# Interface mutations in an antibody Fv modelled against an Aquabacterium DUF3297 protein

The target was a DUF3297 family protein from Aquabacterium sp., and the sequence used may represent a single domain of it.

Target sequence: MTDTAKPELPDHLSIDPRSPHHVREIFQHDIGVRFNDKDRFDVEEYCVSEGWIKVAAGKSVDRKGRPLMIKLKGKVEVFYR

Starting Fv: VH: QVQLVQSGAEVKKPGSSVKVSCKASGGSLSNFAISWVRQAPGQGLEWMGWILSSLGTTNYAQKFQGRVIITADESSNTAYMELNSLKSEDTAVYYCAKQSYIDYQETGSVRLLPFDIWGQGTMVTVSS VL: DIVLTQTPLSLPVSLGDQASISCRSSQSVVLFSPSDRLHWYLQKPGQSPKLLIYKASERASGVPDRFSGSGSGTDFTLKISRVEAEDLGVYFCSQIDRYQTITFGAGTKLELK

Folding the sequences together gives this model.
């Protein structure tokens, strides 16, 4: 029998369980994101093919007290840590 | 090497306030965050809040919101924690602790790192 | 609203024993790298806490290699391969959440039998 390997990281992934891009089994592992060749620790959503990440915007919040999210465009690389 | 030295022990009555100081040396207070963490006798650690003076921001634990005020004076390189409306349950050792941070310039957000340097602690006793 | 549950709360040992301490997050919020936010501190008797392990597995400066951390997701472990007298004290795990608030576990007291 083949060993169960880590799933291939999706092209688009979100930490938000309400997102259609949330894949629960992936989050059994630690996921790294590099953005423009720099390791990032504040990423909450990414898309490799479209070349963007979503991060919280400073201390700004929406009307429900949640951080405002901002999309940063650039080179995205993802990996298991 | 950064060091944090706190003010001396305090004995207070219920309903009063206390202000504990935390003086940094070996590094500028403007380059890191200061957290305040307390420990009641025989109990665990409880985070109260932090200040990042260079960015003018504070963050308070919900339990202490409205009772705690954390400030910093960059000219004296000193952070302060003031706790108001003291109760006997506030009897504890109060620590300040240093956190380095990552500043994400594109968004102005920060990522705090673990507590790498701790002050010696300040005992605050609240008794009738 | 993260709760960190440490087990055991008290861990009696003999010098030279292996020791293992667990930290489990109640975590209902999923993060890309929960290990990056999980840290361990040691508070020796009569002293301030000191950073021991950061990012779940990285030893702080001056920490001997008999200390190791592991885990991911919600379950993390600190191990001491051979307990020495200087290792006695209370071990705390902590987590820094996405809002930069901090939670501590209740602590595990490592003490002689």
């Amino acid at each position: 029998m083949t060993d169960t390997a880590k799933p291939e990281l999706p092209d688009h992934l979100s930490i938000d369980p309400r997102s259609p891009h949330h894949v629960r089994e992936i989050f059994q592992h630690d996921i790294g994101v590099r953005f423009n060749d720099k390791d990032r620790f504040d990423v909450e959503e990414y898309c490799v093919s479209e070349g963007w990440i979503k991060v919280a915007a400073g201390k700004s919040v929406d009307r429900k007290g949640r951080p405002l999210m901002i999309k940063l465009k650039g080179k995205v690389e993802v990996f298991y840590r | 090497q950064v060091q944090l030295v706190q003010s001396g022990a305090e004995v207070k009555k219920p309903g009063s306030s206390v202000k504990v100081s935390c003086k940094a040396s070996g590094g500028s207070l403007s380059n890191f965050a200061i957290s305040w963490v307390r420990q009641a006798p025989g109990q665990g650690l409880e985070w109260m809040g932090w200040i990042l003076s260079s960015l003018g921001t504070t963050n308070y634990a919900q339990k202490f919101q409205g009772r705690v005020i954390i400030t910093a004076d960059e000219s004296s390189n000193t952070a302060y924690m003031e706790l108001n409306s003291l109760k006997s349950e506030d009897t504890a050792v109060y620590y300040c602790a240093k956190q380095s941070y990552i500043d994400y310039q594109e968004t102005g957000s920060v990522r705090l790192l673990p507590f790498d340097i701790w002050g010696q602690g300040t005992m605050v006793t609240v008794s009738s | 609203d993260i709760v960190l549950t440490q087990t055991p709360l008290s861990l009696p040992v003999s010098l030279g024993d292996q020791a293992s301490i667990s930290c489990r997050s109640s975590q209902s919020v999923v993060l890309f790298s929960p290990s990056d936010r999980l840290h361990w501190y040691l508070q020796k008797p009569g002293q301030s806490p000191k950073l021991l392990i950061y990012k779940a597995s990285e030893r702080a400066s001056g920490v001997p290699d008999r200390f190791s951390g592991s885990g991911s997701g919600t379950d993390f472990t600190l191990k001491i391969s051979r307990v020495e007298a200087e290792d006695l004290g209370v071990y705390f795990c902590s987590q820094i959440d996405r809002y930069q608030t901090i939670t501590f576990g209740a602590g595990t007291k490592l003490e002689l039998k």

The site included a helix bearing Phe27, strand residues such as Leu13, Ile31 and Val33, loops containing Asp30, Arg40 to Val43 and Ala57 to Lys59, and the C-terminal Arg81. Target residues carry no prefix, while H: and L: mark the binder's heavy and light chains, numbered sequentially along each. All structures and binding effects described here were computed, not measured. Each round was compared with the baseline, the best design up to that point.

## CDR-H2, CDR-H3 and CDR-L1

Round 1 combined H:Thr57 to Glu, in CDR-H2, with L:Asp36 to Tyr, in CDR-L1. The threonine had rested against Lys59, while the aspartate had touched Phe41 and formed a salt bridge with Arg81. The modelled interaction became much stronger, and both mutations entered the baseline. L:Tyr36 lay against Phe41 and Arg81, hydrogen-bonding to the latter, whereas H:Glu57 only grazed Lys59. Nearby, L:Ser33 gained a hydrogen bond to the Ile31 backbone and L:Pro34 met Asp30. An aromatic ring plausibly suited the flat phenyl and guanidinium groups, although neither mutation was tested alone.

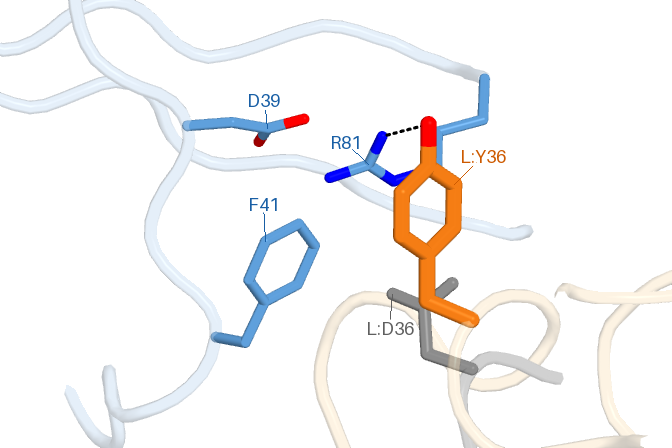
L:Asp36 to Tyr near Asp39, Phe41 and Arg81, with the old side chain in gray, the new one in orange and target residues in blue. Each close-up shows one of several predicted models, with close polar atoms joined by dashes; some don't hold up in repeat predictions, and the text doesn't count them.

Round 2 paired H:Asp103 to Leu, in CDR-H3, with L:Leu31 to Gln, in CDR-L1. The aspartate had no stable target contact, and the leucine only brushed Ile15 and Phe27. The pair was predicted to impair binding severely and was discarded. The Fv adopted a different pose, with H:Leu103 just reaching Arg66 and L:Gln31 skimming Ile15, Phe27 and Ile31. These faint contacts did not explain the loss.

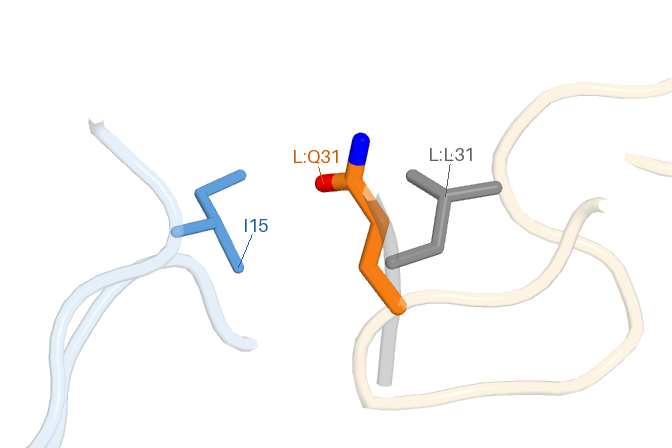
L:Leu31 to Gln, shown with Ile15.

Round 3 changed H:Tyr104 to Trp. This CDR-H3 tyrosine had packed against Arg40 and Asp42 and hydrogen-bonded to the Phe41 backbone. Predicted binding fell sharply. No reliable pose emerged, perhaps because the larger indole could not reproduce the tyrosine's fit along this loop.

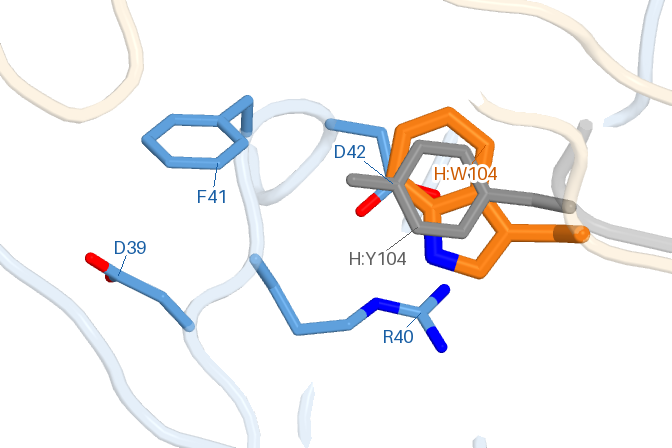
H:Tyr104 to Trp beside Asp39, Arg40, Phe41 and Asp42, with the variant laid onto the earlier pose.

## CDR-L1 and the loop around Phe41

In round 4, L:Val30 to Gln replaced a side chain that lay against Phe27. The modelled interaction was essentially unchanged, so the baseline stood. The glutamine made only glancing contact with Ile15, and H:Arg111 lost its packing and hydrogen bond with Phe41. Those contacts and the valine's were apparently dispensable here.

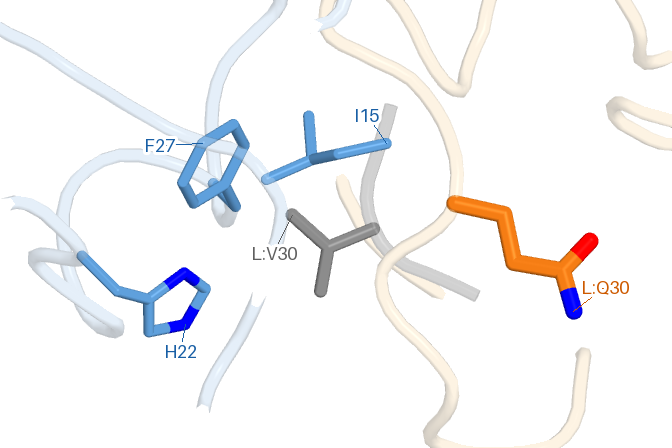
L:Val30 to Gln near Ile15, His22 and Phe27.

Round 5 tested L:Ser33 to Gly. The serine had bonded to the Ile31 backbone through both its main chain and its hydroxyl, and had also packed against and hydrogen-bonded to Arg81. The mutation weakened the modelled interaction and was not kept. Only its main-chain bond survived, and H:Thr107 lost its backbone bond to Gly58. The hydroxyl probably helped fasten CDR-L1 to the target.

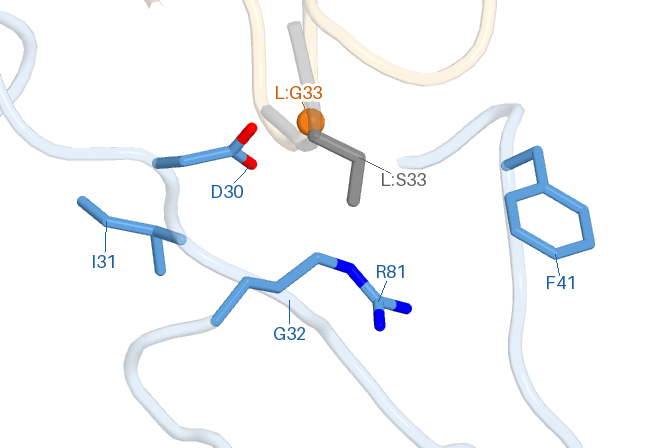
L:Ser33 to Gly among Asp30, Ile31, Gly32, Phe41 and Arg81.

Round 6 introduced L:Phe32 to His and L:Pro34 to Asn. The phenylalanine had occupied a largely hydrophobic pocket lined by Leu13, Ile15, Phe27, Ile31, Val33, Val43, Glu44 and Tyr46, and the proline had leaned on Asp30. Together they were predicted to impair binding greatly. The complex could not be placed with confidence. Burying a polar imidazole and loosening the backbone were both plausible costs.

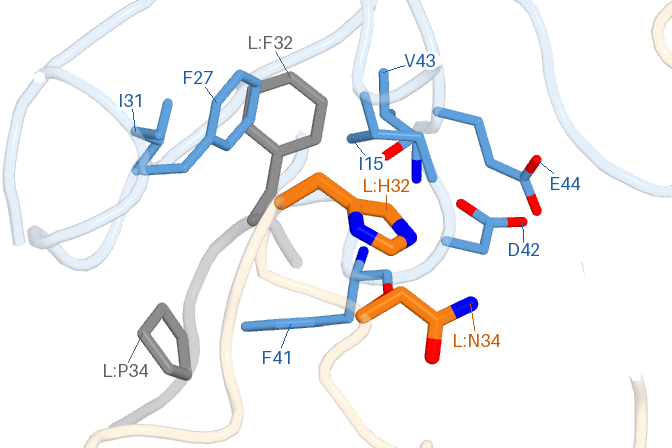
L:Phe32 to His and L:Pro34 to Asn, with Ile15, Phe27, Ile31 and Phe41 to Glu44.

Round 7 substituted H:Tyr104 to Pro, at the residue spanning Arg40, the Phe41 backbone and Asp42. A much weaker modelled interaction resulted. Proline scarcely reached Arg40 or Asp42. H:Thr107 traded its backbone bond with Gly58 for one with Arg40, and L:Ser33 and L:Ser35 each lost a hydrogen bond. Proline's short ring offered no donor and may also have distorted CDR-H3.

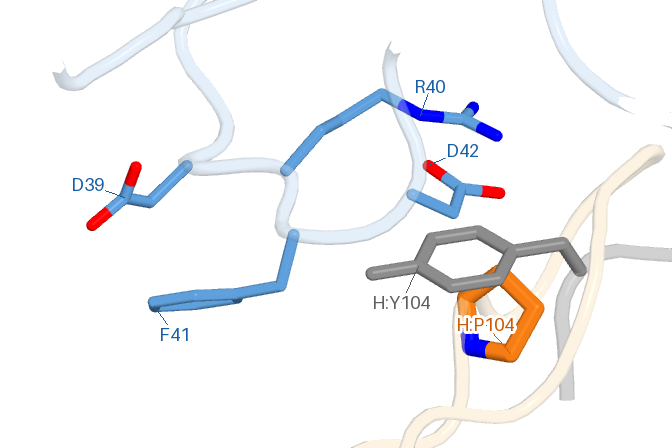
H:Tyr104 to Pro beside Asp39, Arg40, Phe41 and Asp42.

Round 8 combined L:Phe32 to Val with L:Ser33 to His, altering the pocket residue and its neighbour bonded to Ile31 and Arg81. The modelled interaction got weaker, and the baseline remained. Valine touched Gly32, Val33 and Phe41 instead of filling the pocket. Histidine kept the main-chain bond and packed on Gly32, Phe41 and Arg81, but lacked the hydroxyl's bonds. H:Arg111 and L:Arg37 also lost their bonds to Phe41. New contacts from L:Leu31 to Ile15 and Glu44 apparently compensated only in part.

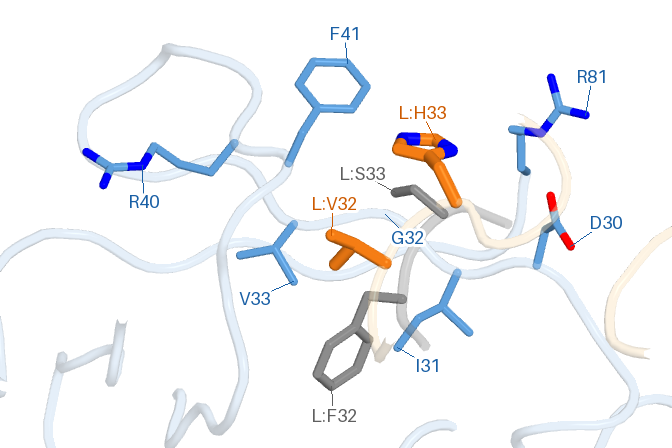
L:Phe32 to Val and L:Ser33 to His, with Asp30 to Val33, Arg40, Phe41 and Arg81.

Round 9 made the single mutation L:Leu31 to Gln, where leucine had lightly touched Ile15 and Phe27. It was predicted to improve binding and joined the baseline. The glutamine merely grazed Phe27, while framework residue L:Ser72 gained contact with Asp30 and L:Phe32 lost contact with Glu44. The contacts gave no clear explanation, though a polar group may have suited this peripheral position. The loss in round 2 therefore probably arose from H:Asp103 to Leu, alone or in combination.

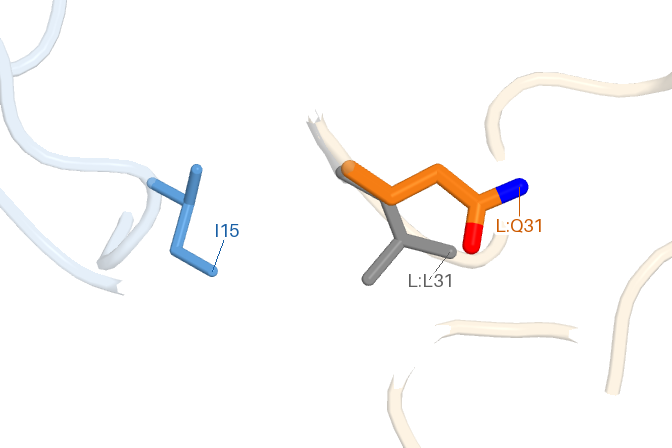
L:Leu31 to Gln, drawn alongside Ile15.

Round 10 paired L:Phe32 to Ile, in the pocket, with L:Ser35 to His, where serine had hydrogen-bonded to Asp30 through main chain and side chain. Predicted binding deteriorated markedly. Isoleucine touched Ile15, Ile31, Val43 and Glu44 but missed Leu13, Phe27, Val33 and Tyr46. Histidine still bonded to Asp30, though no longer through its backbone, and the main-chain bond to Ile31 moved from L:Ser33 to L:Ile32. An underfilled pocket and a reseated loop may both have contributed.

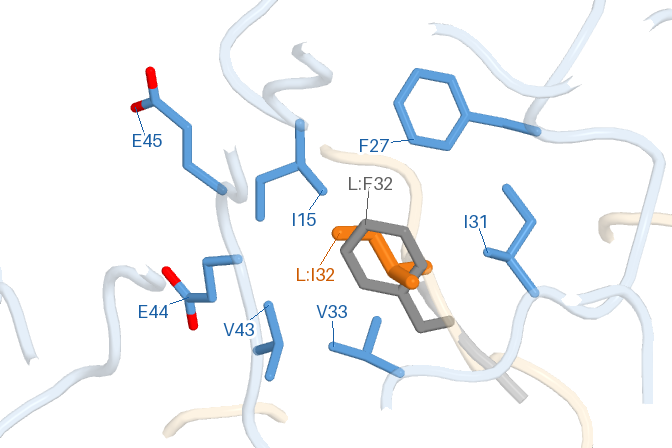
L:Phe32 to Ile among Ile15, Phe27, Ile31, Val33, Val43, Glu44 and Glu45.

## CDR-H3 and CDR-L1 around Arg40, Phe41 and Asp30

Round 11 introduced H:Tyr104 to Gln and H:Glu106 to Gln. The tyrosine had lain along Arg40 to Asp42, and the glutamate had formed a salt bridge with Arg40 and touched Leu72. The modelled interaction became far weaker. In a shifted pose, H:Gln104 bonded to the Phe41 and Asp42 backbones, while H:Gln106 touched Lys38 and hydrogen-bonded to Arg40. H:Thr107 left Val55 and Gly58. Neutral hydrogen bonds seemed a poor substitute for the ring and the charge pair, even with a new salt bridge from L:Lys55 to Asp30.

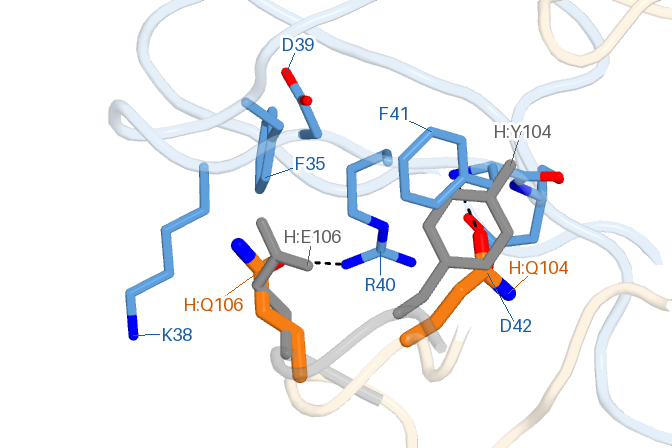
H:Tyr104 to Gln and H:Glu106 to Gln near Phe35 and Lys38 to Asp42, with the old binder laid onto the new pose.

Round 12 combined H:Tyr104 to Phe, removing the hydroxyl from the residue bonded to Phe41, with L:Pro34 to Phe, next to Asp30. The pair was predicted to impair binding heavily. No dependable pose was found, so the missing hydroxyl could not be separated from the added bulk in CDR-L1.

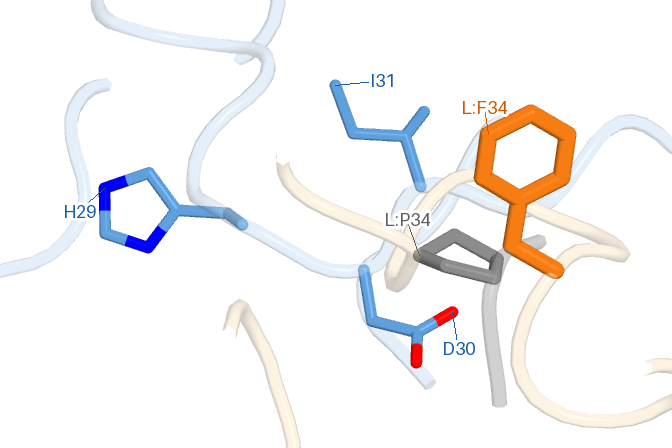
L:Pro34 to Phe near His29, Asp30 and Ile31, with the variant laid onto the earlier pose.

In round 13, L:Arg37 to Asp reversed the charge of a CDR-L1 residue that had hydrogen-bonded to the Phe41 backbone. The modelled interaction weakened drastically, and the pose became uncertain. Aspartate was shorter, could not donate to a backbone carbonyl and may have been repelled by Asp42.

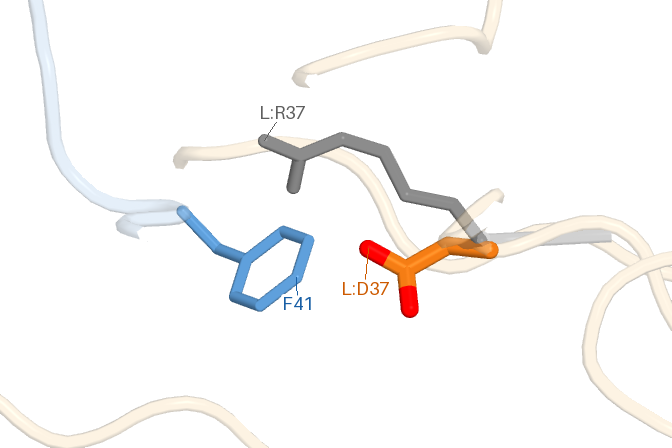
L:Arg37 to Asp near Phe41, with the variant laid onto the earlier pose.

Round 14 paired H:Gly108 to Pro, at a CDR-H3 position barely in reach of Gly58, with L:Arg37 to Tyr, at the donor to Phe41. A large drop in predicted binding followed. The pose shifted, the proline's backbone bonded to Arg18, and the tyrosine found no lasting contact. H:Thr107 also lost its bond to Gly58. The arginine's absence may again have mattered, as may a stiffer CDR-H3.

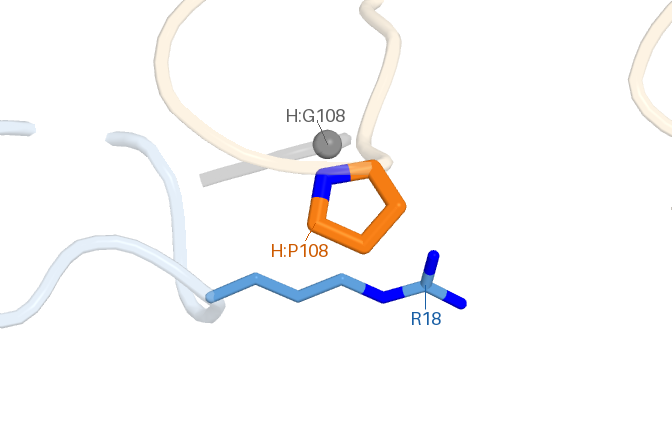
H:Gly108 to Pro near Arg18, with the old binder laid onto the new pose.

Round 15 brought together H:Tyr104 to Gln and L:Phe32 to Val, replacing the rings on the Arg40 loop and in the pocket. The modelled interaction was far weaker than the baseline's. Glutamine touched Arg40 and Asp42 but bonded to Arg40 instead of Phe41. Valine reached only Ile31 and Val43, and L:Val30 withdrew from Ile15 and His22. Both replacements probably buried too little surface.

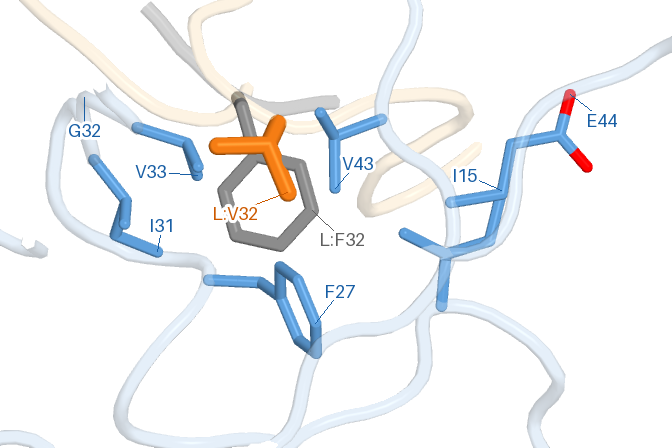
L:Phe32 to Val among Ile15, Phe27, Ile31 to Val33, Val43 and Glu44.

Round 16 changed L:Pro34 to Ala, at the residue resting on Asp30. This was predicted to impair binding strongly. Alanine touched Phe41 instead, and contacts from L:Val30 to His22, L:Ser33 to Arg81 and L:Ser72 to Asp30 disappeared. Such scattered losses suggested that proline held CDR-L1 in shape, which could also have contributed in rounds 6 and 12.

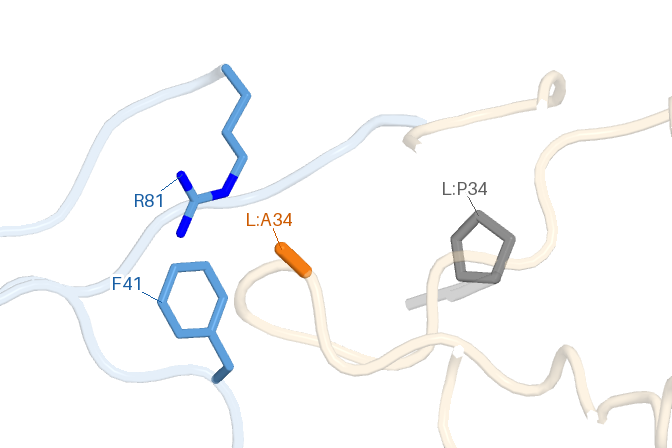
L:Pro34 to Ala near Phe41 and Arg81, with the old binder laid onto the new pose.

Round 17 tested H:Thr107 to Phe. This CDR-H3 threonine had packed against Val55 and shared a main-chain hydrogen bond with Gly58. The modelled interaction got much weaker, with no trustworthy pose. A phenyl ring was probably too large for so close a backbone approach.

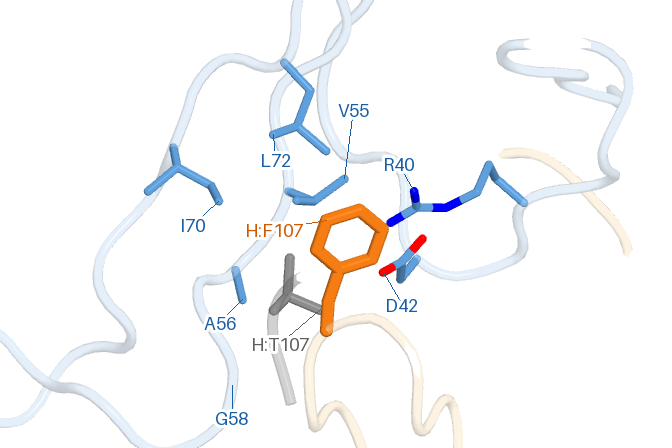
H:Thr107 to Phe near Arg40, Asp42, Val55, Ala56, Gly58, Ile70 and Leu72.

## The interface as a whole

The best design was that of round 9, carrying H:Thr57 to Glu, L:Leu31 to Gln and L:Asp36 to Tyr. It was predicted to bind far better than the starting Fv, with a confidently modelled interface.

Final Fv: VH: QVQLVQSGAEVKKPGSSVKVSCKASGGSLSNFAISWVRQAPGQGLEWMGWILSSLGETNYAQKFQGRVIITADESSNTAYMELNSLKSEDTAVYYCAKQSYIDYQETGSVRLLPFDIWGQGTMVTVSS VL: DIVLTQTPLSLPVSLGDQASISCRSSQSVVQFSPSYRLHWYLQKPGQSPKLLIYKASERASGVPDRFSGSGSGTDFTLKISRVEAEDLGVYFCSQIDRYQTITFGAGTKLELK

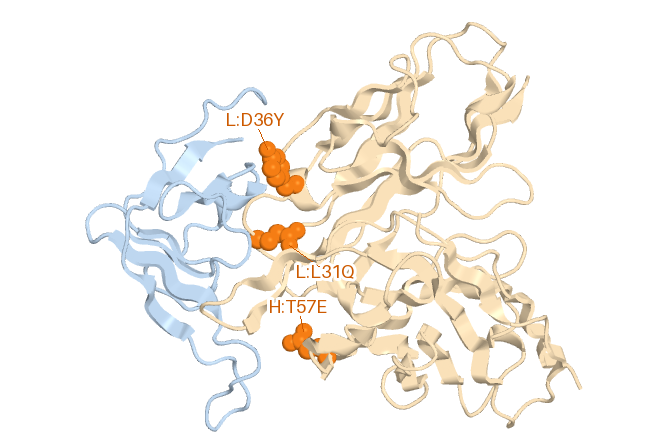
The final complex, with the target in pale blue, the binder in pale orange and side chains that differ from the start as orange spheres.

In CDR-L1, the predictions favored a large hydrophobic ring at L:Phe32 to fill the pocket, although this position was only mutated alongside others. They also favored a small hydroxyl at L:Ser33 for Ile31 and Arg81, a rigid L:Pro34 beside Asp30, and a long, positive donor at L:Arg37 for the Phe41 backbone. Polar L:Gln31 was preferred to leucine, and position L:30 tolerated glutamine. L:Tyr36 against Phe41 and Arg81 was favored jointly with H:Glu57 near Lys59.

In CDR-H3, the predictions favored the ring and hydroxyl of H:Tyr104 along Arg40 to Asp42, and a compact H:Thr107 by Val55 and Gly58. Paired mutations gave more tentative support to keeping the negative charge of H:Glu106 opposite Arg40, along with H:Asp103, H:Gly108 and L:Ser35. Above all, the models argued against shrinking or polarizing the pocket residue, replacing H:Tyr104 or L:Pro34, placing an acid at L:37 and adding bulk at H:107.